# A two-helix minibinder against a DUF5648 domain

The surface this binder covers is a patch of strands, neighbouring loops and a little helix on a DUF5648 domain-containing protein from Mortierellaceae. It mixes nonpolar side chains with charged ones and exposed backbone.

Target: MMITGTDHYYSTDPKNLPASGYTFEGITGYLYPDKFANTVPLHHWFNPTLGDNFYTIDEPNLPSTNGYEYKGIVGYIYQTASRGIVPLLRFCHENGDHFYTTDPRGELMSRFRYVLERVEGYLFPEPVDGTIPLFRWVKGPLG

Starting binder: NRLARLYARVDAAALRHERRYKRAVKRFRKRKGRPPSEKDKFRILRRLSKVFFKRLGKILADQ

Structure prediction before any mutation:
């Protein structure tokens, strides 16, 4: 099945709801709202041509050379594994969509031609003092 | 514990996937004389993701 027009949107602000057409999917994980210990910012980028929301801890601004506009810091996550945190896996689709999950099976999105790109970083699978939820929304055929 | 071991193995498999991708991109550049296009990158990732999910299947079966 070909998936077109799908976009996954992530935010920690429950009042920062996406535009019409998005459906709430749940909590992806827990991260810090401000810098804590050795955490680094998770940067949010948006490509208006693709309709894609992209999130990365990488500091070189390569997304801007590919039509992405910077939207700010979503929150703070860890760069390396340790006890109590889990990998946040980044998947991509040929339509341009990026999908993030801590589920090792990628929530079975490979059935829709999502492929593993990399570990983006590490965050908490359950609430920890000082952390807040990272919510996920979806627009398009998978919503 | 058992859950922590699972995530450590998943992490190792995913990090290996990323290294394989970087090597595949380098080989592509050498062979083709150009960087991979977005379609080329997706084809490489799709091929390598099949390997990742095969390894993941073994990891989950061991739990």
């Amino acid at each position: 099945m070909m998936i077109t027009g799908t976009d996954h949107y992530y935010s920690t602000d429950p009042k920062n709801l996406p535009a019409s057409g998005y459906t709430f999917e749940g909590i992806t994980g827990y991260l810090y709202p401000d810098k804590f210990a050795n955490t680094v910012p998770l940067h949010h980028w948006f490509n208006p041509t693709l309709g894609d929301n992209f999130y990365t801890i990488d500091e070189p601004n390569l997304p801007s050379t590919n039509g992405y506009e910077y939207k700010g810091i979503v929150g703070y996550i860890y760069q390396t594994a340790s006890r109590g945190i889990v990998p946040l896996l980044r998947f991509c689709h040929e339509n341009g969509d990026h999908f993030y999950t801590t589920d090792p099976r990628g929530e079975l999105m490979s059935r829709f031609r999502y492929v593993l790109e990399r570990v983006e970083g590490y965050l908490f699978p359950e609430p920890v003092d000082g952390t807040i939820p990272l919510f996920r929304w979806v627009k398009g055929p998978l919503g | 514990n058992r859950l922590a071991r699972l995530y450590a193995r998943v992490d190792a498999a995913a990090l290996r996937h990323e290294r394989r991708y970087k090597r595949a991109v380098k080989r592509f550049r050498k062979r083709k004389g150009r960087p991979p296009s977005e379609k080329d990158k997706f084809r490489i990732l799709r091929r390598l993701s099949k390997v990742f999910f095969k390894r993941l299947g073994k990891i989950l079966a061991d739990q």

Binder helix 1 runs past the target's Pro87, Arg118 and Tyr122, and helix 2 past its Val115 and Arg105. Both reach Pro104 and Leu116. The binder has 63 residues, so every higher number belongs to the target.

All structures and effects described here are computed, not measured. Each design alters the incumbent, the best sequence so far, and is judged against it.

## F42H + L56I

In the binder, Phe42 rests on the target's His93, Glu94 and Val115, and Leu56 on Pro104 and Arg105. The pair of changes is expected to help, and this design becomes the incumbent. His42 keeps those neighbours and hydrogen-bonds to the Arg113 backbone, while Ile56 touches only Pro104. Either change could be responsible.

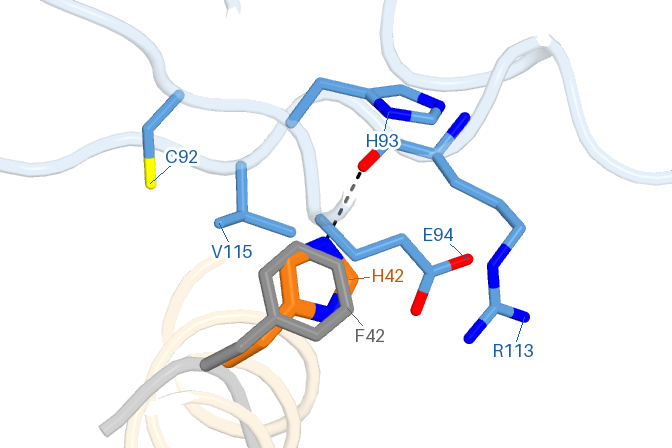
F42H beside His93, Glu94, Arg113 and Val115, with the old side chain gray, the new one orange and target residues blue. Here and below, any dashes link polar atoms that lie close in one sampled model; some don't hold up in repeat predictions, and the text doesn't count them.

## L15I + H42V

Binder Leu15 only grazes Tyr122, whereas His42 sits among His93, Glu94, Arg113 and Val115. The result is predicted to be neutral, so the incumbent stays. Ile15 is equally peripheral and Val42 touches only Glu94. A new salt bridge from binder Arg46 to Glu94 may offset the lost contacts.

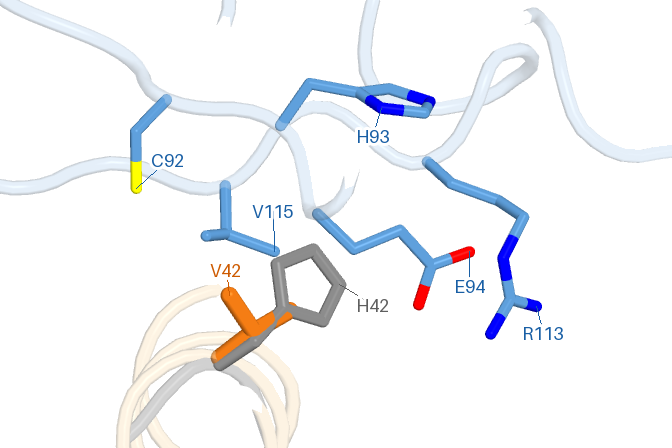
H42V near the target's His93, Glu94, Arg113 and Val115.

## Y7L + E18D

On helix 1, Tyr7 lies across Val86, Pro87 and Pro104, and Glu18 meets Arg118. Together the changes are expected to hurt and are dropped. Leu7 reaches only Val86, while Asp18 still touches Arg118. Losing the broad ring against the prolines is a plausible cause, though the shorter acid may contribute.

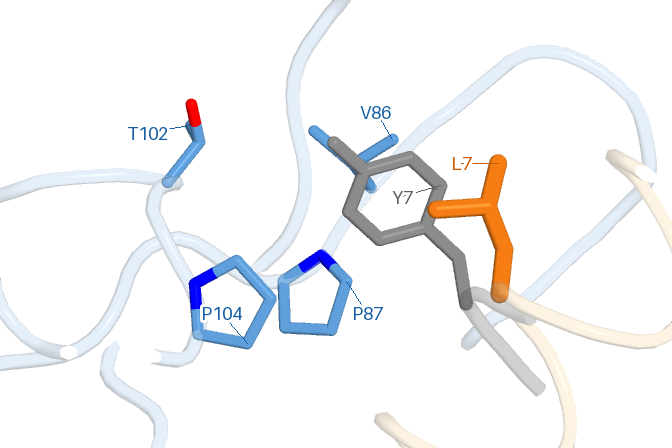
Y7L with the target's Val86, Pro87 and Pro104.

## F52Y

Binder Phe52 packs against Leu116. The tyrosine version is expected to be a stronger binder and takes over as incumbent. The ring stays on Leu116, and the added hydroxyl hydrogen-bonds to the Pro104 backbone. That link probably explains the gain, even though binder Tyr7 loses touch with Pro104.

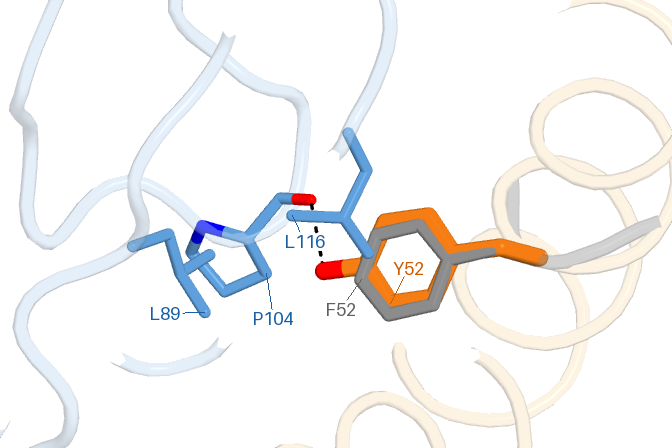
F52Y among the target's Leu89, Pro104 and Leu116.

## H17F + Y52H

Binder His17 and Tyr52 both touch Leu116, and they hydrogen-bond to the backbones of Leu116 and Pro104, respectively. Replacing both is predicted to be strongly deleterious. Phe17 contacts Leu116 and Glu117, and His52 stays on Leu116, but both bonds vanish. Phenylalanine has no polar group to offer and histidine is probably too short, although the two costs cannot be separated.

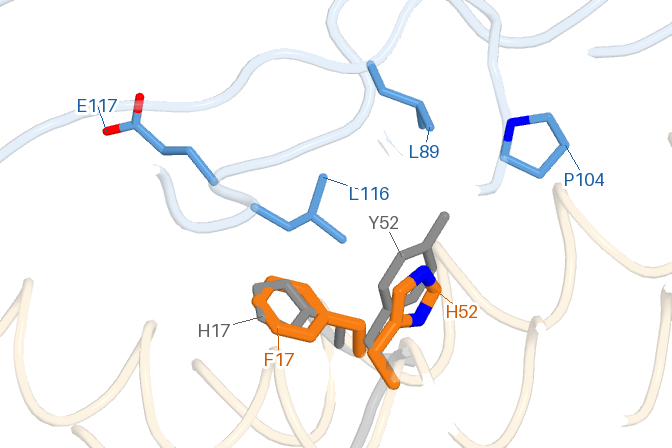
H17F and Y52H around the target's Pro104, Leu116 and Glu117.

## E18W + I56W

The binder's Glu18 leans on Arg118 and its Ile56 on Pro104. With tryptophan at both sites, the design is expected to be a much weaker binder. Trp18 touches Glu117 and Arg118, and Trp56 remains on Pro104, so lost contacts do not explain it. The large rings may fit poorly, or Arg118 may need an acidic neighbour.

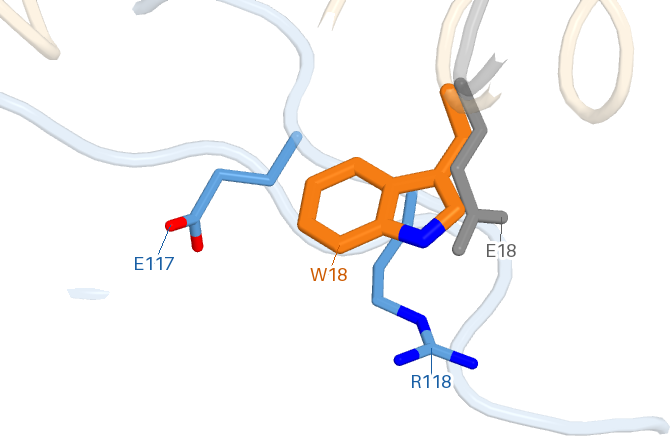
E18W beside the target's Glu117 and Arg118.

## L45M + S49P

On helix 2, Leu45 covers Val115 and Glu117, while Ser49 touches Val115 and hydrogen-bonds to the Leu116 backbone. These changes are expected to hurt badly. Met45 keeps its partners and adds Cys92, but Pro49 makes no lasting contact. Proline lacks the hydroxyl and tends to kink helices, making it the likelier culprit.

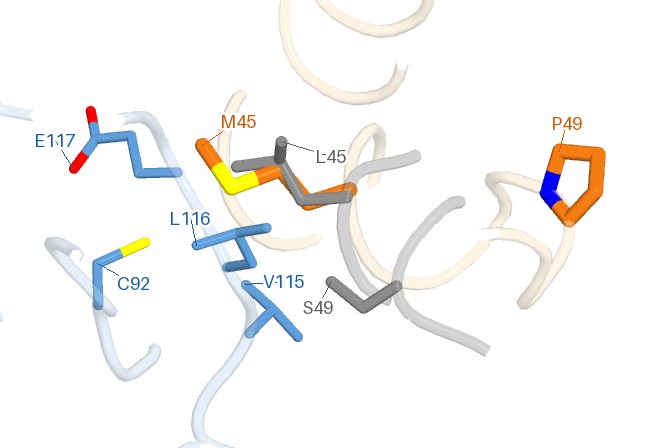
L45M and S49P facing the target's Cys92, Val115, Leu116 and Glu117.

## I56L

Binder Ile56, which sits on Pro104, returns to the original leucine. The reversal is predicted to be deleterious, so isoleucine stays. Leu56 regains Arg105, but binder Phe53 loses Phe91. Isoleucine's shape may let the neighbouring ring seat better.

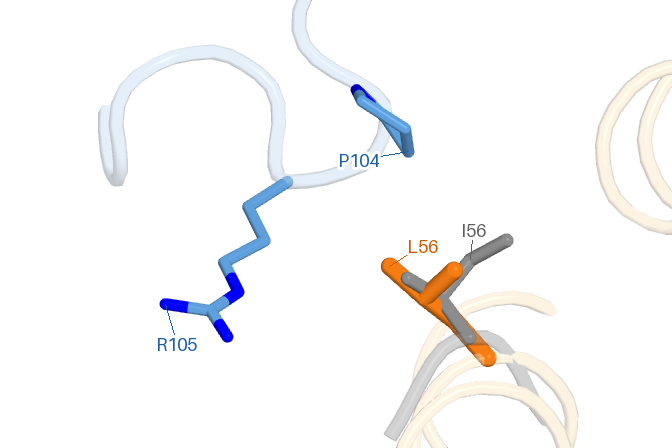
I56L next to the target's Pro104 and Arg105.

## H42F

Binder His42, bonded to the Arg113 backbone and touching His93, Glu94 and Val115, reverts to phenylalanine. This is predicted to be neutral, and histidine is retained. Phe42 keeps the packing without the bond, which therefore seems to add little. The first design's gain probably came mainly from L56I.

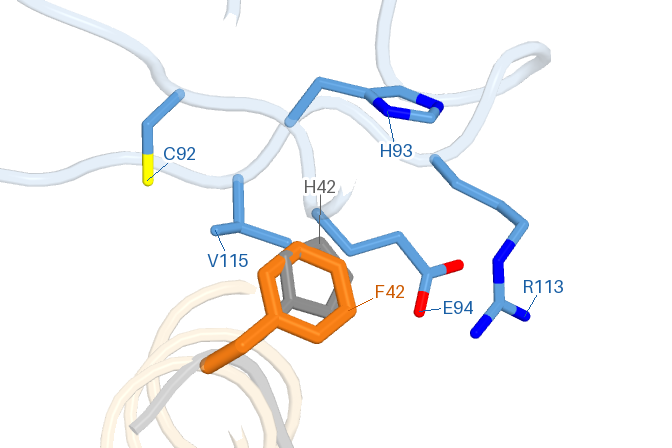
H42F by the target's His93, Glu94, Arg113 and Val115.

## L60I

Near the binder's C-terminus, Leu60 lies against Arg105. Isoleucine is expected neither to help nor to hurt, and the incumbent stands. Ile60 makes the same contact, suggesting that branching matters little at this edge.

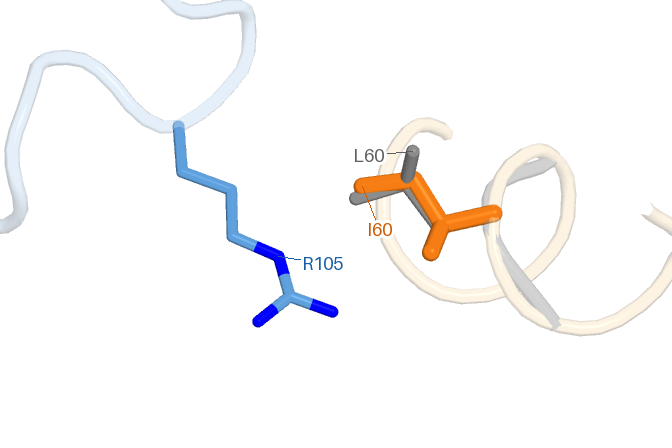
L60I alongside the target's Arg105.

## D11V + I56L

Binder Asp11 touches Pro87 and Tyr122 and hydrogen-bonds to the tyrosine, while Ile56 rests on Pro104. A much weaker binder is expected from this combination. Val11 keeps only Pro87, and Leu56 again adds Arg105 as Phe53 loses Phe91. The drop exceeds that of I56L alone, pointing to a further cost from losing Tyr122.

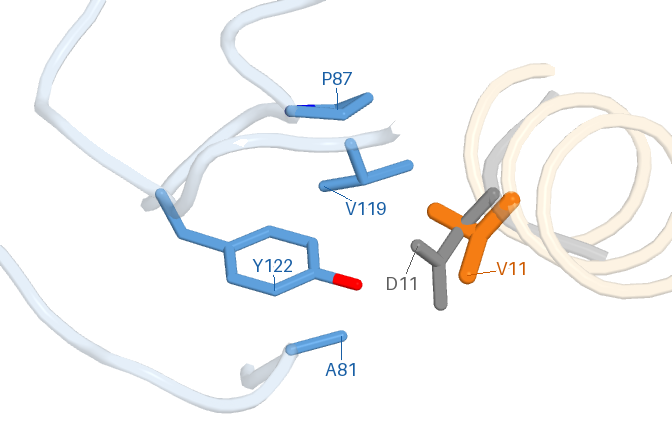
D11V near the target's Pro87 and Tyr122.

## F53A

The ring of binder Phe53 spans Phe91, Arg105 and Ser110. Trimming it to alanine is expected to hurt. Ala53 has no stable partner, and binder Ser49 slips off Val115. A methyl group evidently cannot fill the ring's space.

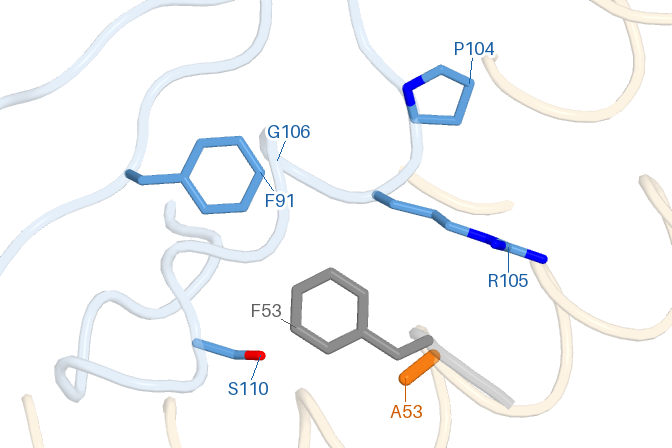
F53A with the target's Phe91, Arg105 and Ser110.

## D11V + H42D

Here the binder gives up Asp11, bonded to Tyr122, and His42, which lies by Glu94 and bonds to the Arg113 backbone. The prediction is strongly deleterious. Val11 touches Ala81 and Pro87 but not Tyr122, and Asp42 puts negative charge near Glu94. Binder Arg46 picks up a bond to the Arg113 backbone, but repulsion, the loss of Tyr122, or both probably outweigh it.

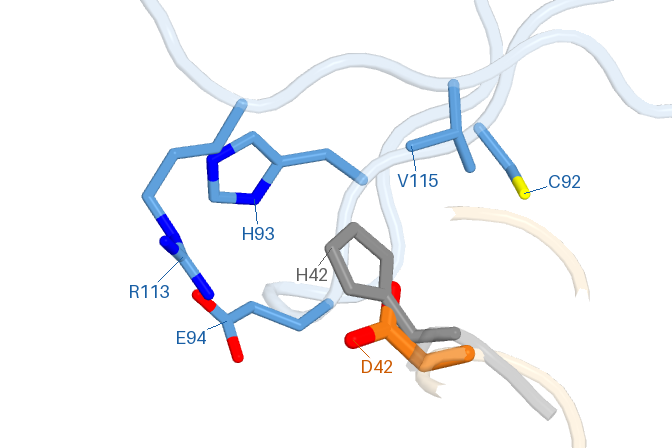
H42D close to the target's His93, Glu94 and Arg113.

## V10F

Binder Val10 touches Pro104. Enlarging it to phenylalanine is predicted to be neutral, so valine remains. Phe10 meets the same proline. Elsewhere, binder Leu15 gains Val119 and Tyr52 packs on Pro104, while Tyr7 loses Pro87, shifts that may cancel out.

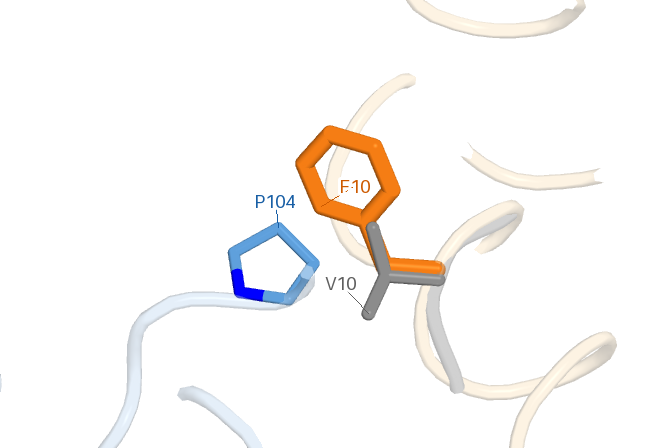
V10F against the target's Pro104.

## L45A

Binder Leu45 bridges Val115 and Glu117. Shortening it is expected to hurt severely. Ala45 reaches only Val115, probably leaving a gap where leucine covered the strand and the nonpolar stem of Glu117.

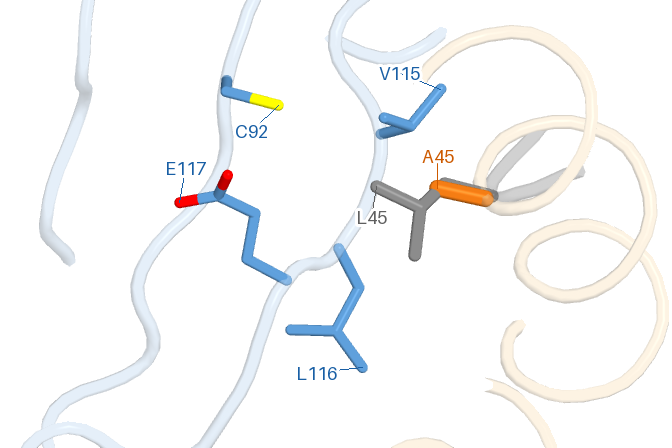
L45A opposite the target's Val115 and Glu117.

## D11I + F53S

Binder Asp11 bonds to Tyr122 beside Pro87, and Phe53 contacts Phe91, Arg105 and Ser110. This design is expected to be a far weaker binder. Ile11 touches Pro87 and Tyr122 without the hydrogen bond, and Ser53 has no persistent contact. Both losses probably matter, as removing the ring with F53A costs less.

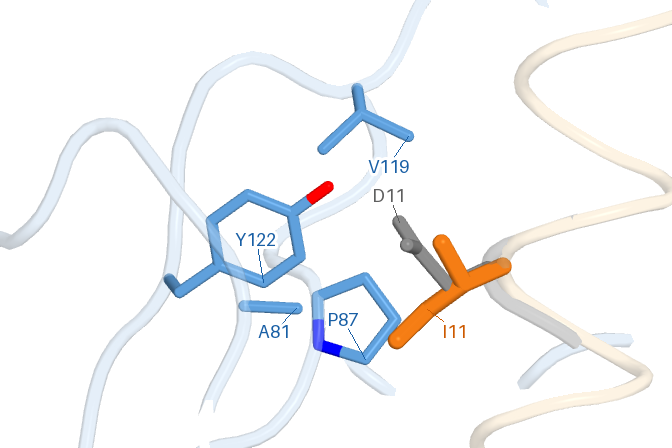
D11I beside the target's Pro87 and Tyr122.

## What the target wants

The best design carries F42H, F52Y and L56I. It has a confidently modelled interface and is expected to be a much stronger binder than the starting sequence.

Final binder: NRLARLYARVDAAALRHERRYKRAVKRFRKRKGRPPSEKDKHRILRRLSKVYFKRIGKILADQ

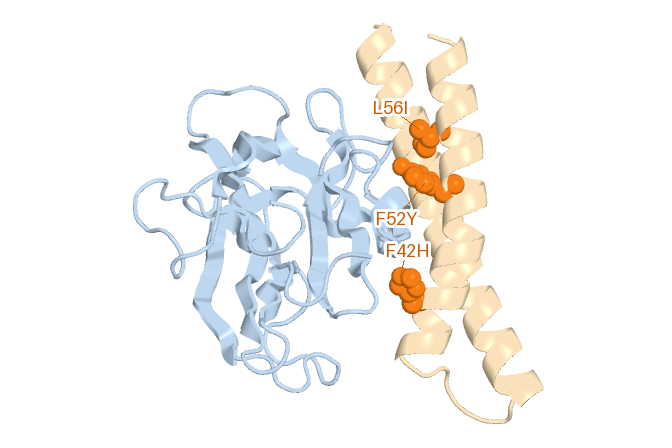
The final complex, with the target pale blue, the binder pale orange and the changed side chains as orange spheres.

On binder helix 2, the predictions favor leucine's bulk at 45 over Val115 and Glu117, tyrosine at 52 to touch Leu116 and bond to the Pro104 backbone, an aromatic ring at 53 against Phe91, and isoleucine over leucine at 56.

They also favor keeping the binder's other hydrogen bonds: Asp11 to Tyr122, and His17 and Ser49 to the Leu116 backbone. These residues, like Tyr7 and Glu18, were changed only in pairs, so their individual worth is less certain. Positions 10, 15, 42 and 60 appear more tolerant.

The predictions argue against small residues at 45 or 53 and, more tentatively, against nonpolar replacements for the hydrogen-bonding residues, proline within helix 2, tryptophans at 18 and 56, and an acid facing the target's Glu94.